Designing a minibinder against a Bacillaceae group-specific protein

How does a small protein grip a surface where charged side chains crowd around a few nonpolar ones? Covering a nonpolar group is usually favorable, but covering a polar group takes away its water, and something must repay that cost. Our target, a group-specific protein from Bacillaceae, poses this problem across a site made of helices and a loop.

Here is the target: MTENRKVELIKKISEDIIRLSVKDKPGRAMSEHEKSIELLARAMCDFSVMYLSPQTDHDEILKGTLSKVKIAFNTIEQSKKHSIVIKRV

We start from this helical binder of 90 residues: NEEERNLRRFLRDNEREVRFLRRVLRVLRRRLRGEGDDDDDDRELVRRFKRYVNSDGDDDELETMALVLIDFHEDYVRYARRELRRLRRQ

The predicted pose of the binder on its target:
Amino acid sequence: MTENRKVELIKKISEDIIRLSVKDKPGRAMSEHEKSIELLARAMCDFSVMYLSPQTDHDEILKGTLSKVKIAFNTIEQSKKHSIVIKRV
Amino acid sequence: NEEERNLRRFLRDNEREVRFLRRVLRVLRRRLRGEGDDDDDDRELVRRFKRYVNSDGDDDELETMALVLIDFHEDYVRYARRELRRLRRQ
């Protein structure tokens, strides 16, 4: 399996993760973990696109990618603060 | 029915998020262009957004975060509208 073929599969699986995340949302509040998973899957798609298309403006795509990863991290960090408070009881 | 009420609430919640984020985006873009000073409402809006994303980034970083979140919530608006149309046929 070639490198490009592997990256195409990574992109496809990441797109499928996003689709599954959207399908399950109505009827309940979005958890912090679900939001983070979707943002990280979107960031993985960004990297896959950059790898497969070297002529795209990587710097501009990376600005969005960095923000997705930062928001995902901040969301998880916020969730851990909630867990710490609950466990102290 | 309960499913339809849940979808309508979900739709309204995501539409409200998009409106908030677009207001934030407008303020940030004005700041980045160097056009005029913020009023008290605009400063409070940006403070609220910083708490929302749990970040003290600069205006350029905050603009990108707002754009990411607008795209995120607009996908959910489109999904909810599609699902509500599907339910009307039941």
């Amino acid at each position: 399996m070639t490198e490009n073929r592997k990256v195409e599969l990574i992109k496809k699986i990441s797109e499928d993760i996003i689709r599954l995340s959207v399908k399950d949302k109505p009827g309940r509040a979005m958890s912090e973990h679900e939001k983070s998973i979707e943002l990280l899957a979107r960031a993985m798609c960004d990297f896959s696109v950059m790898y497969l298309s070297p002529q795209t403006d990587h710097d501009e795509i990376l600005k969005g990618t960095l923000s997705k990863v930062k928001i995902a991290f901040n969301t998880i960090e916020q969730s851990k603060k909630h867990s710490i408070v609950i466990k102290r009881v | 029915n309960e499913e339809e009420r849940n979808l309508r609430r979900f739709l309204r919640d995501n539409e409200r998020e998009v409106r908030f984020l677009r207001r934030v985006l407008r303020v940030l873009r004005r700041r980045l262009r160097g056009e005029g000073d913020d009023d008290d409402d605009d400063r409070e809006l940006v403070r609220r957004f910083k708490r929302y994303v749990n970040s003290d980034g600069d205006d350029d970083e905050l603009e990108t975060m707002a754009l990411v979140l607008i795209d995120f919530h607009e996908d959910y608006v489109r999904y909810a509208r599609r699902e509500l149309r599907r339910l009307r046929r039941q």

Every structure and every effect on binding here is computed, a judgment from a model of the interface rather than a measurement. Each variant makes one substitution in the running best and is compared with it.

Assume Tyr76His is introduced in the binder's third helix. Does binding drop?

Prediction: No, it rises. Like tyrosine, histidine lies against the target's Val22, Met30 and Glu38 and hydrogen bonds to Glu38. Elsewhere, binder Val68 gains contact with target Gly64, while binder Asp71 loses its salt bridge to target Arg42. The smaller ring may fit more comfortably, although the contacts do not settle why. We carry His76 forward.

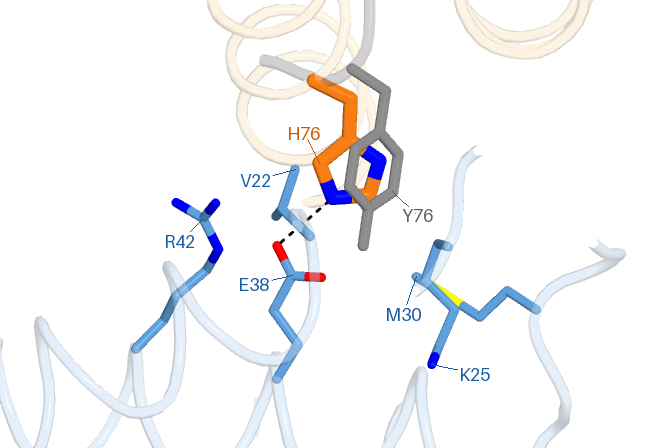
Tyr76His is shown near target Val22, Met30 and Glu38, with the old side chain gray, the new one orange and target residues blue. These views use one predicted model apiece and draw its polar contacts as dashes; only those that persist from model to model count as bonds in the text.

Consider His76Met. Does it raise, lower or preserve binding?

Prediction: It lowers binding sharply. Methionine keeps contact with target Met30 but leaves Val22 and Glu38. Its side chain cannot donate a hydrogen bond to a carboxylate, which plausibly accounts for part of the loss. His76 stays.

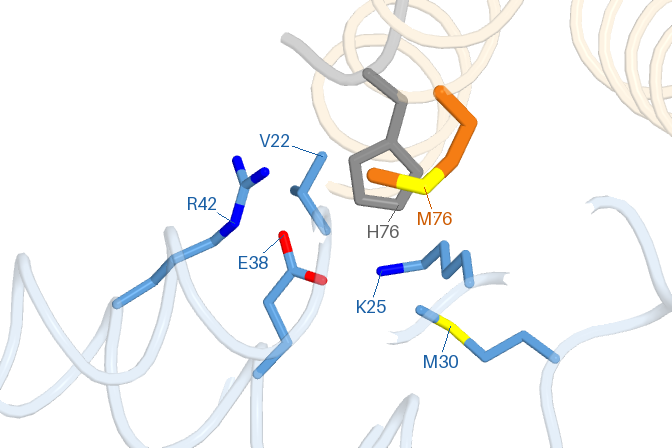
His76Met is shown with target Val22, Met30 and Glu38.

Would Ser55Asn, in the loop before the third helix, be a step backward for this binder?

Prediction: No, more like standing still. Serine only grazes target Asn74, and asparagine finds no lasting partner. A new backbone hydrogen bond between binder Asn6 and target Gly27 brings no evident benefit, and we keep serine.

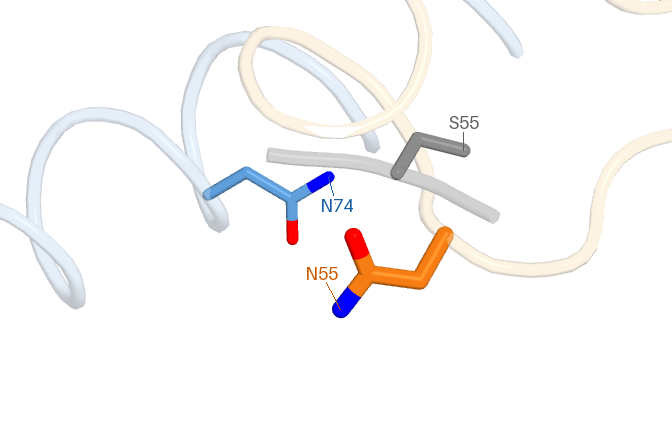
Ser55Asn is shown beside target Asn74.

Does Asp60Tyr, early in the third helix, compromise recognition of the target?

Prediction: No, recognition is essentially unaffected. Aspartate forms a salt bridge with target Lys63, whereas tyrosine makes no stable contact. Water competes well for exposed charges, so this pair may be worth little. The running best is unchanged.

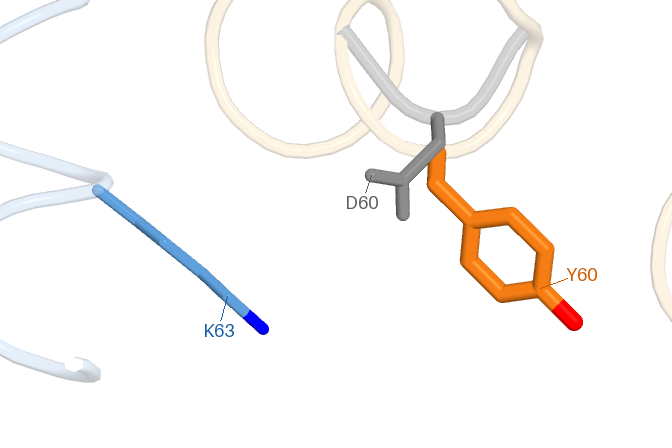
Asp60Tyr is shown beside target Lys63.

Is Leu69Phe, midway along the third helix, deleterious to binding?

Prediction: No, it is neutral. Phenylalanine keeps leucine's contact with target Ile71 and also reaches Lys35. Among other shifts, however, binder Phe72 loses its own contact with Lys35, so the larger ring may simply redistribute the packing. Leucine stays.

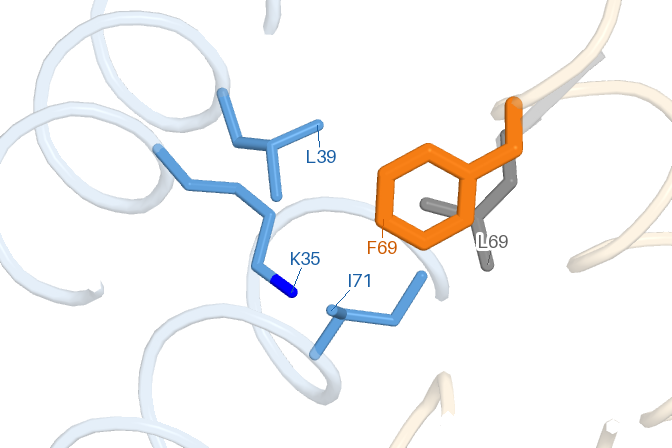
Leu69Phe is shown with target Lys35, Leu39 and Ile71.

Assume we introduce Leu69Ala instead. Does binding drop?

Prediction: Yes, it drops. Alanine's methyl group no longer reaches target Ile71, probably leaving a gap where leucine covers a nonpolar surface. A new hydrogen bond from binder Asn54 to target Glu77 does not make up the difference, and we discard the variant.

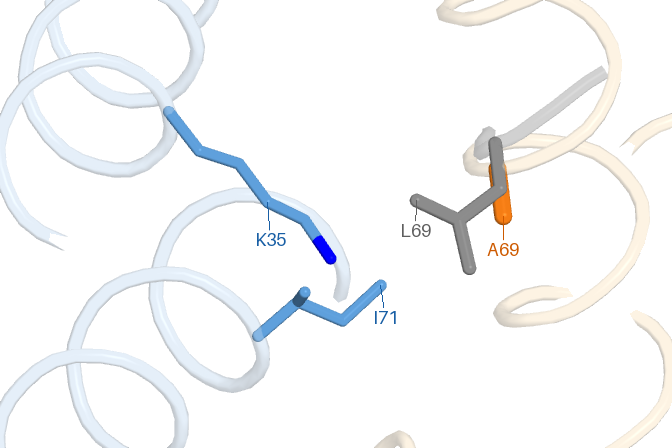
Leu69Ala is shown with target Lys35 and Ile71.

Consider Leu69Ile. Does it strengthen, weaken or preserve binding?

Prediction: It preserves binding. Isoleucine branches differently from leucine but still meets target Ile71. Taken together, the variants at this position suggest that nonpolar reach matters more than exact shape. We keep Leu69.

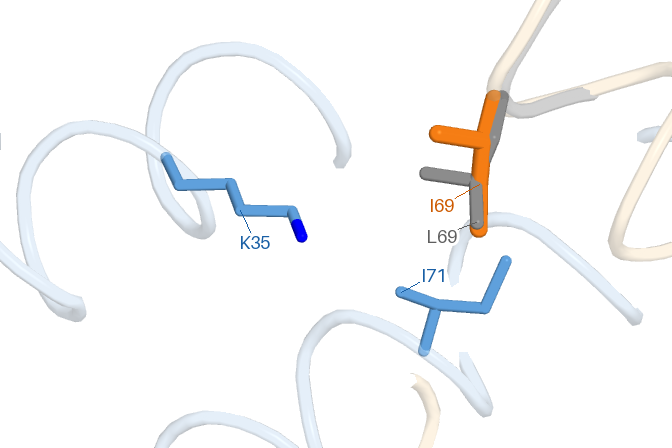
Leu69Ile is shown with target Lys35 and Ile71.

Would Tyr52Glu, in the second helix, set this binder back?

Prediction: No, it is a step forward. Tyrosine only brushes the target's Lys35 and Gln78, and glutamate only brushes Gln78. Elsewhere, binder His76 gains contact with target Lys25, and binder Phe72 loses contact with target Met30. These changes do not explain the gain, though a negative charge might suit such a lysine-rich site. Glu52 joins His76 in the running best.

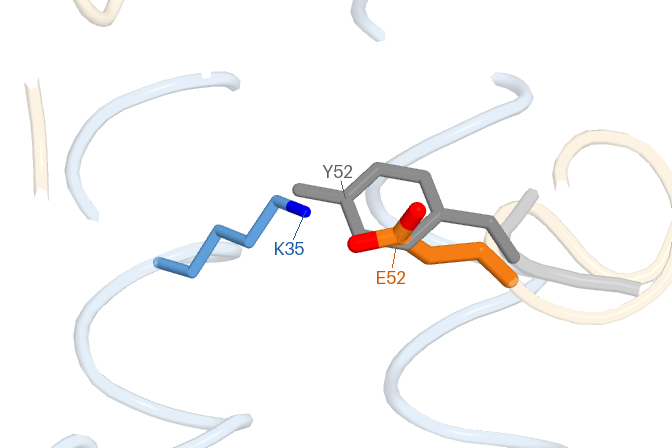
Tyr52Glu is shown near target Lys35.

Does Thr64Ser, in the third helix, compromise recognition?

Prediction: No, recognition stays about the same. Serine retains the contact with target Lys63 and adds a hydrogen bond to target Ser67. A hydroxyl must give up water to make such a bond, so the exchange may be nearly even. Threonine remains.

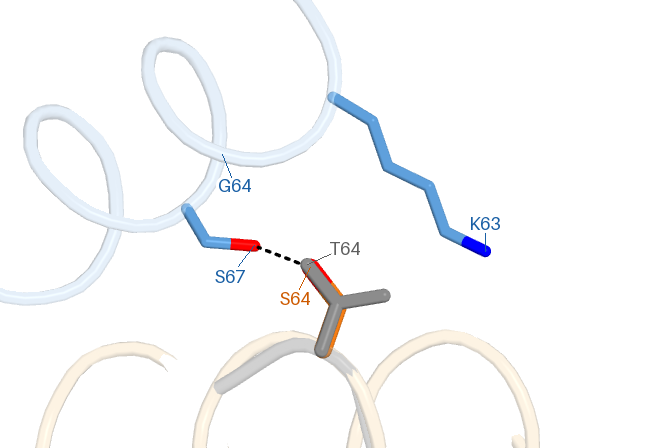
Thr64Ser is shown with target Lys63, Gly64 and Ser67.

Is Arg51Leu, in the second helix, harmful to binding?

Prediction: No, it is neutral. A backbone hydrogen bond links Arg51 with target Gln78, and with leucine only a glancing contact remains. Neither that bond nor the positive charge appears essential. The variant is not carried forward.

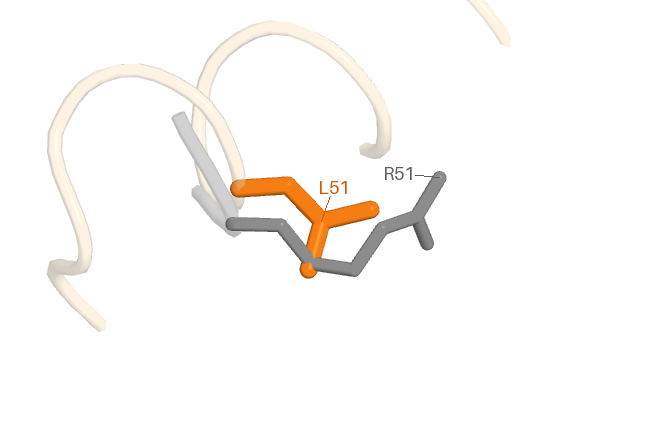
Arg51Leu is shown with no target residue close enough to be drawn.

Assume Phe10Leu is introduced in the first helix. Does binding fall?

Prediction: Yes, it falls. The phenylalanine ring rests against Lys25 and Pro26 in the target's loop, while leucine holds no steady contact. Aromatic faces often pair well with proline rings, and leucine probably lacks the reach and shape to engage this loop. We set it aside.

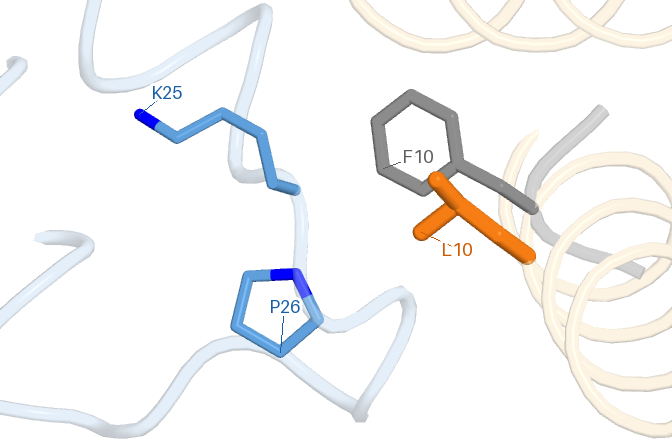
Phe10Leu is shown with target Lys25 and Pro26.

Consider Asn6Gln, one helical turn away. Does it raise, lower or preserve binding?

Prediction: It lowers binding. Asparagine touches the target's Pro26 and Gly27, but glutamine keeps only Gly27. The amide is the same, so the extra methylene presumably spoils a close fit against the loop. Asn6 stays.

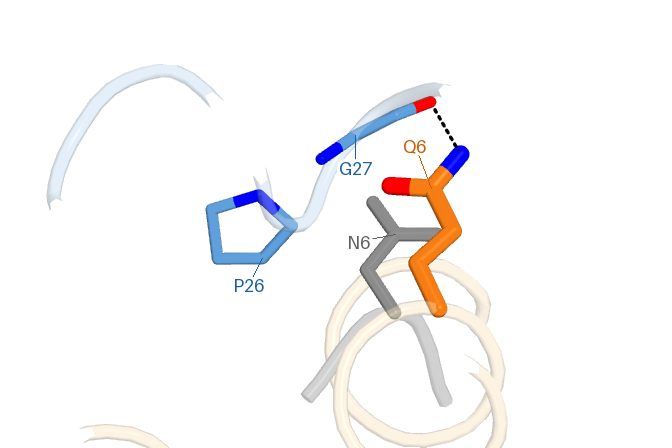
Asn6Gln is shown with target Pro26 and Gly27.

Would Glu61Met, in the third helix, be a step backward?

Prediction: No, the binder holds its ground. The salt bridge to target Lys70 gives way to packing against the same residue. Lysine has a hydrocarbon stem beneath its charged tip, so one kind of contact may stand in for the other. We retain glutamate.

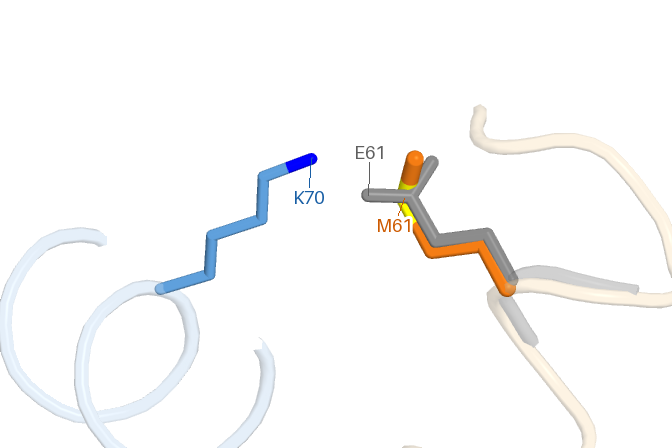
Glu61Met is shown beside target Lys70.

Does Phe10Lys compromise recognition of the target?

Prediction: No, recognition improves. Lysine gives up the ring's contacts with target Lys25 and Pro26 and instead hydrogen bonds to the backbone of target Val22 and Asp24. Its long chain ends in an ammonium group, a good donor for carbonyl oxygens.

The neighbors adjust around target Lys25: binder Glu3 forms a salt bridge with it, Asn6 hydrogen bonds to its backbone, and Leu7 shifts onto it from Pro26. The benefit probably reflects this whole arrangement. Lys10 joins Glu52 and His76 in the running best.

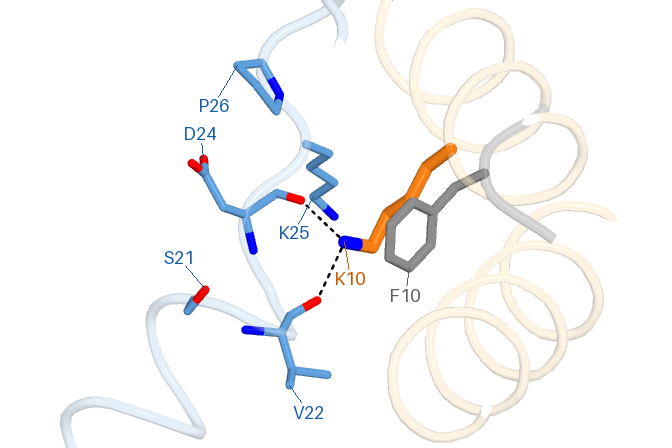
Phe10Lys is shown with target Val22, Asp24, Lys25 and Pro26.

Is Glu83Tyr, late in the third helix, deleterious to binding?

Prediction: Yes, severely so. Tyrosine finds target Pro26 but forfeits the salt bridge to target Lys25, and binder Asn6 loses its hydrogen bond to that lysine's backbone. This salt bridge may matter more than those to target Lys63 and Lys70 because it helps position the loop for other contacts. Glu83 stays.

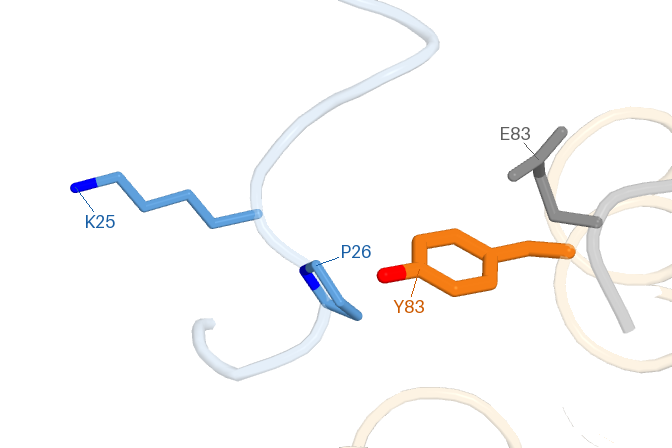
Glu83Tyr is shown with target Lys25 and Pro26.

Assume Phe72Met is introduced in the third helix. Does binding weaken?

Prediction: No, it stays level. Methionine keeps the contacts with the target's Lys35, Glu38 and Leu39 and trades Met30 for Arg42. A flexible nonpolar chain apparently fills this space about as well as a ring. We keep phenylalanine.

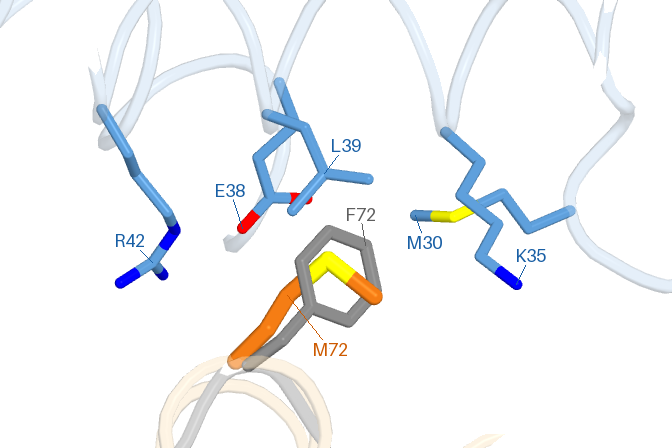
Phe72Met is shown with target Met30, Lys35, Glu38, Leu39 and Arg42.

Consider His76Val. Does binding rise, fall or hold?

Prediction: It falls steeply. Valine just skims target Val22 and loses Glu38 altogether, as we might expect of a short side chain with no donor. The contacts of binder Glu3, Asn6 and Leu7 with target Lys25 also suffer, suggesting that the damage spreads to the first helix. Histidine stays.

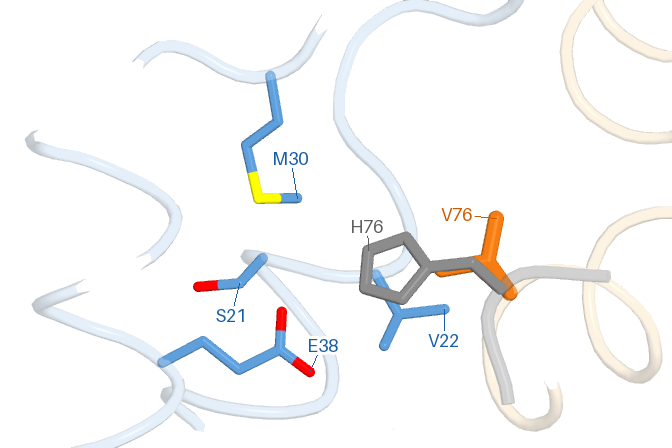
His76Val is shown with target Val22, Met30 and Glu38.

Would Lys10Ala be a step backward for this binder?

Prediction: Yes, binding worsens greatly. Alanine cannot replace the hydrogen bonds to the backbone of target Val22 and Asp24, and the interactions with target Lys25 that arrive with Lys10 disappear too. Like leucine here, it fails to engage the loop, which is the likely reason. We keep Lys10.

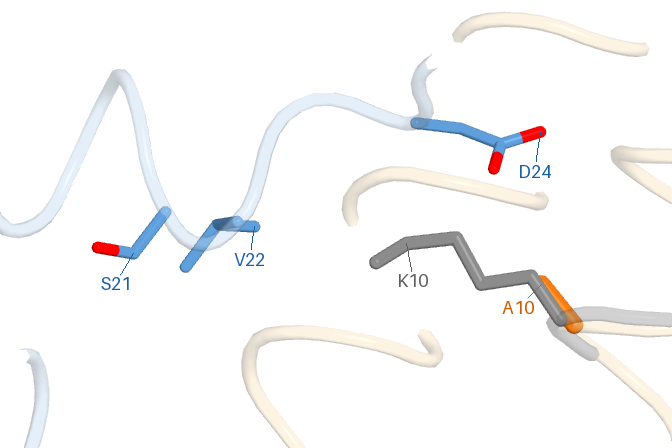
Lys10Ala is shown with target Ser21, Val22 and Asp24.

Does His76Tyr, which restores the starting residue, compromise recognition?

Prediction: Yes, recognition is badly compromised. Tyrosine now lies against target Lys25, without the contact to Val22 or the hydrogen bond to Glu38 that it makes in the starting design. The first helix again loses its network around Lys25. The same residue can thus sit differently once its surroundings change, and this interface seems to accommodate the larger ring poorly. His76 remains.

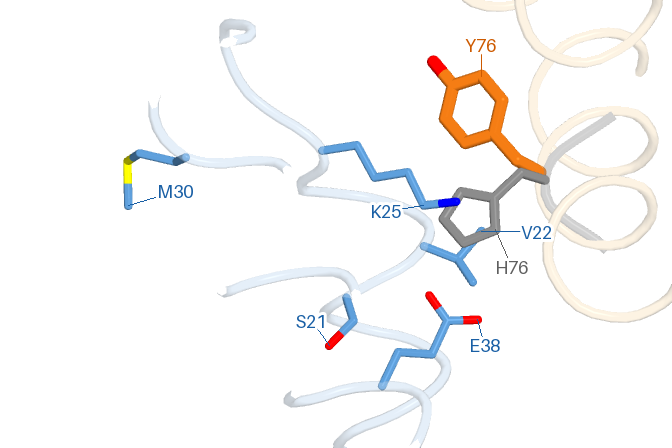
His76Tyr is shown with target Val22, Lys25, Met30 and Glu38.

The overall best is Phe10Lys + Tyr52Glu + Tyr76His. Its interface is modelled with confidence, and it is predicted to bind far better than the starting design.

Its sequence is: NEEERNLRRKLRDNEREVRFLRRVLRVLRRRLRGEGDDDDDDRELVRRFKREVNSDGDDDELETMALVLIDFHEDHVRYARRELRRLRRQ

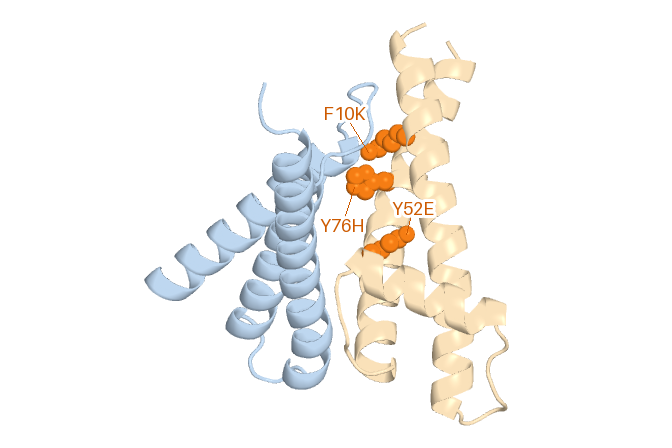
The final complex is shown with the target pale blue, the binder pale orange and the side chains of Phe10Lys + Tyr52Glu + Tyr76His as orange spheres.

What, then, does this target want from a binder? The predictions favor precise polar contacts around the target's Val22 to Gly27 stretch and its Glu38. At binder position 10 they favor lysine, a long donor that reaches the target's backbone. At position 76 they favor histidine, a compact ring that meets target Val22 while hydrogen bonding to Glu38. They also favor the short amide of binder Asn6 and the negative charge of binder Glu83, both engaging target Lys25.

Along the target's helices, the predictions are more permissive. Binder position 69 accepts leucine, isoleucine or phenylalanine against target Ile71, and position 72 accepts phenylalanine or methionine. Glutamate is preferred to tyrosine at position 52 for uncertain reasons, while the substitutions tried at 51, 55, 60, 61 and 64 make little difference.

The predictions argue against shrinking binder position 69 to alanine, lengthening Asn6, replacing Glu83 with tyrosine, placing leucine or alanine at 10, and placing methionine, valine or tyrosine at 76. They favor judging each side chain together with the neighboring contacts it appears to support.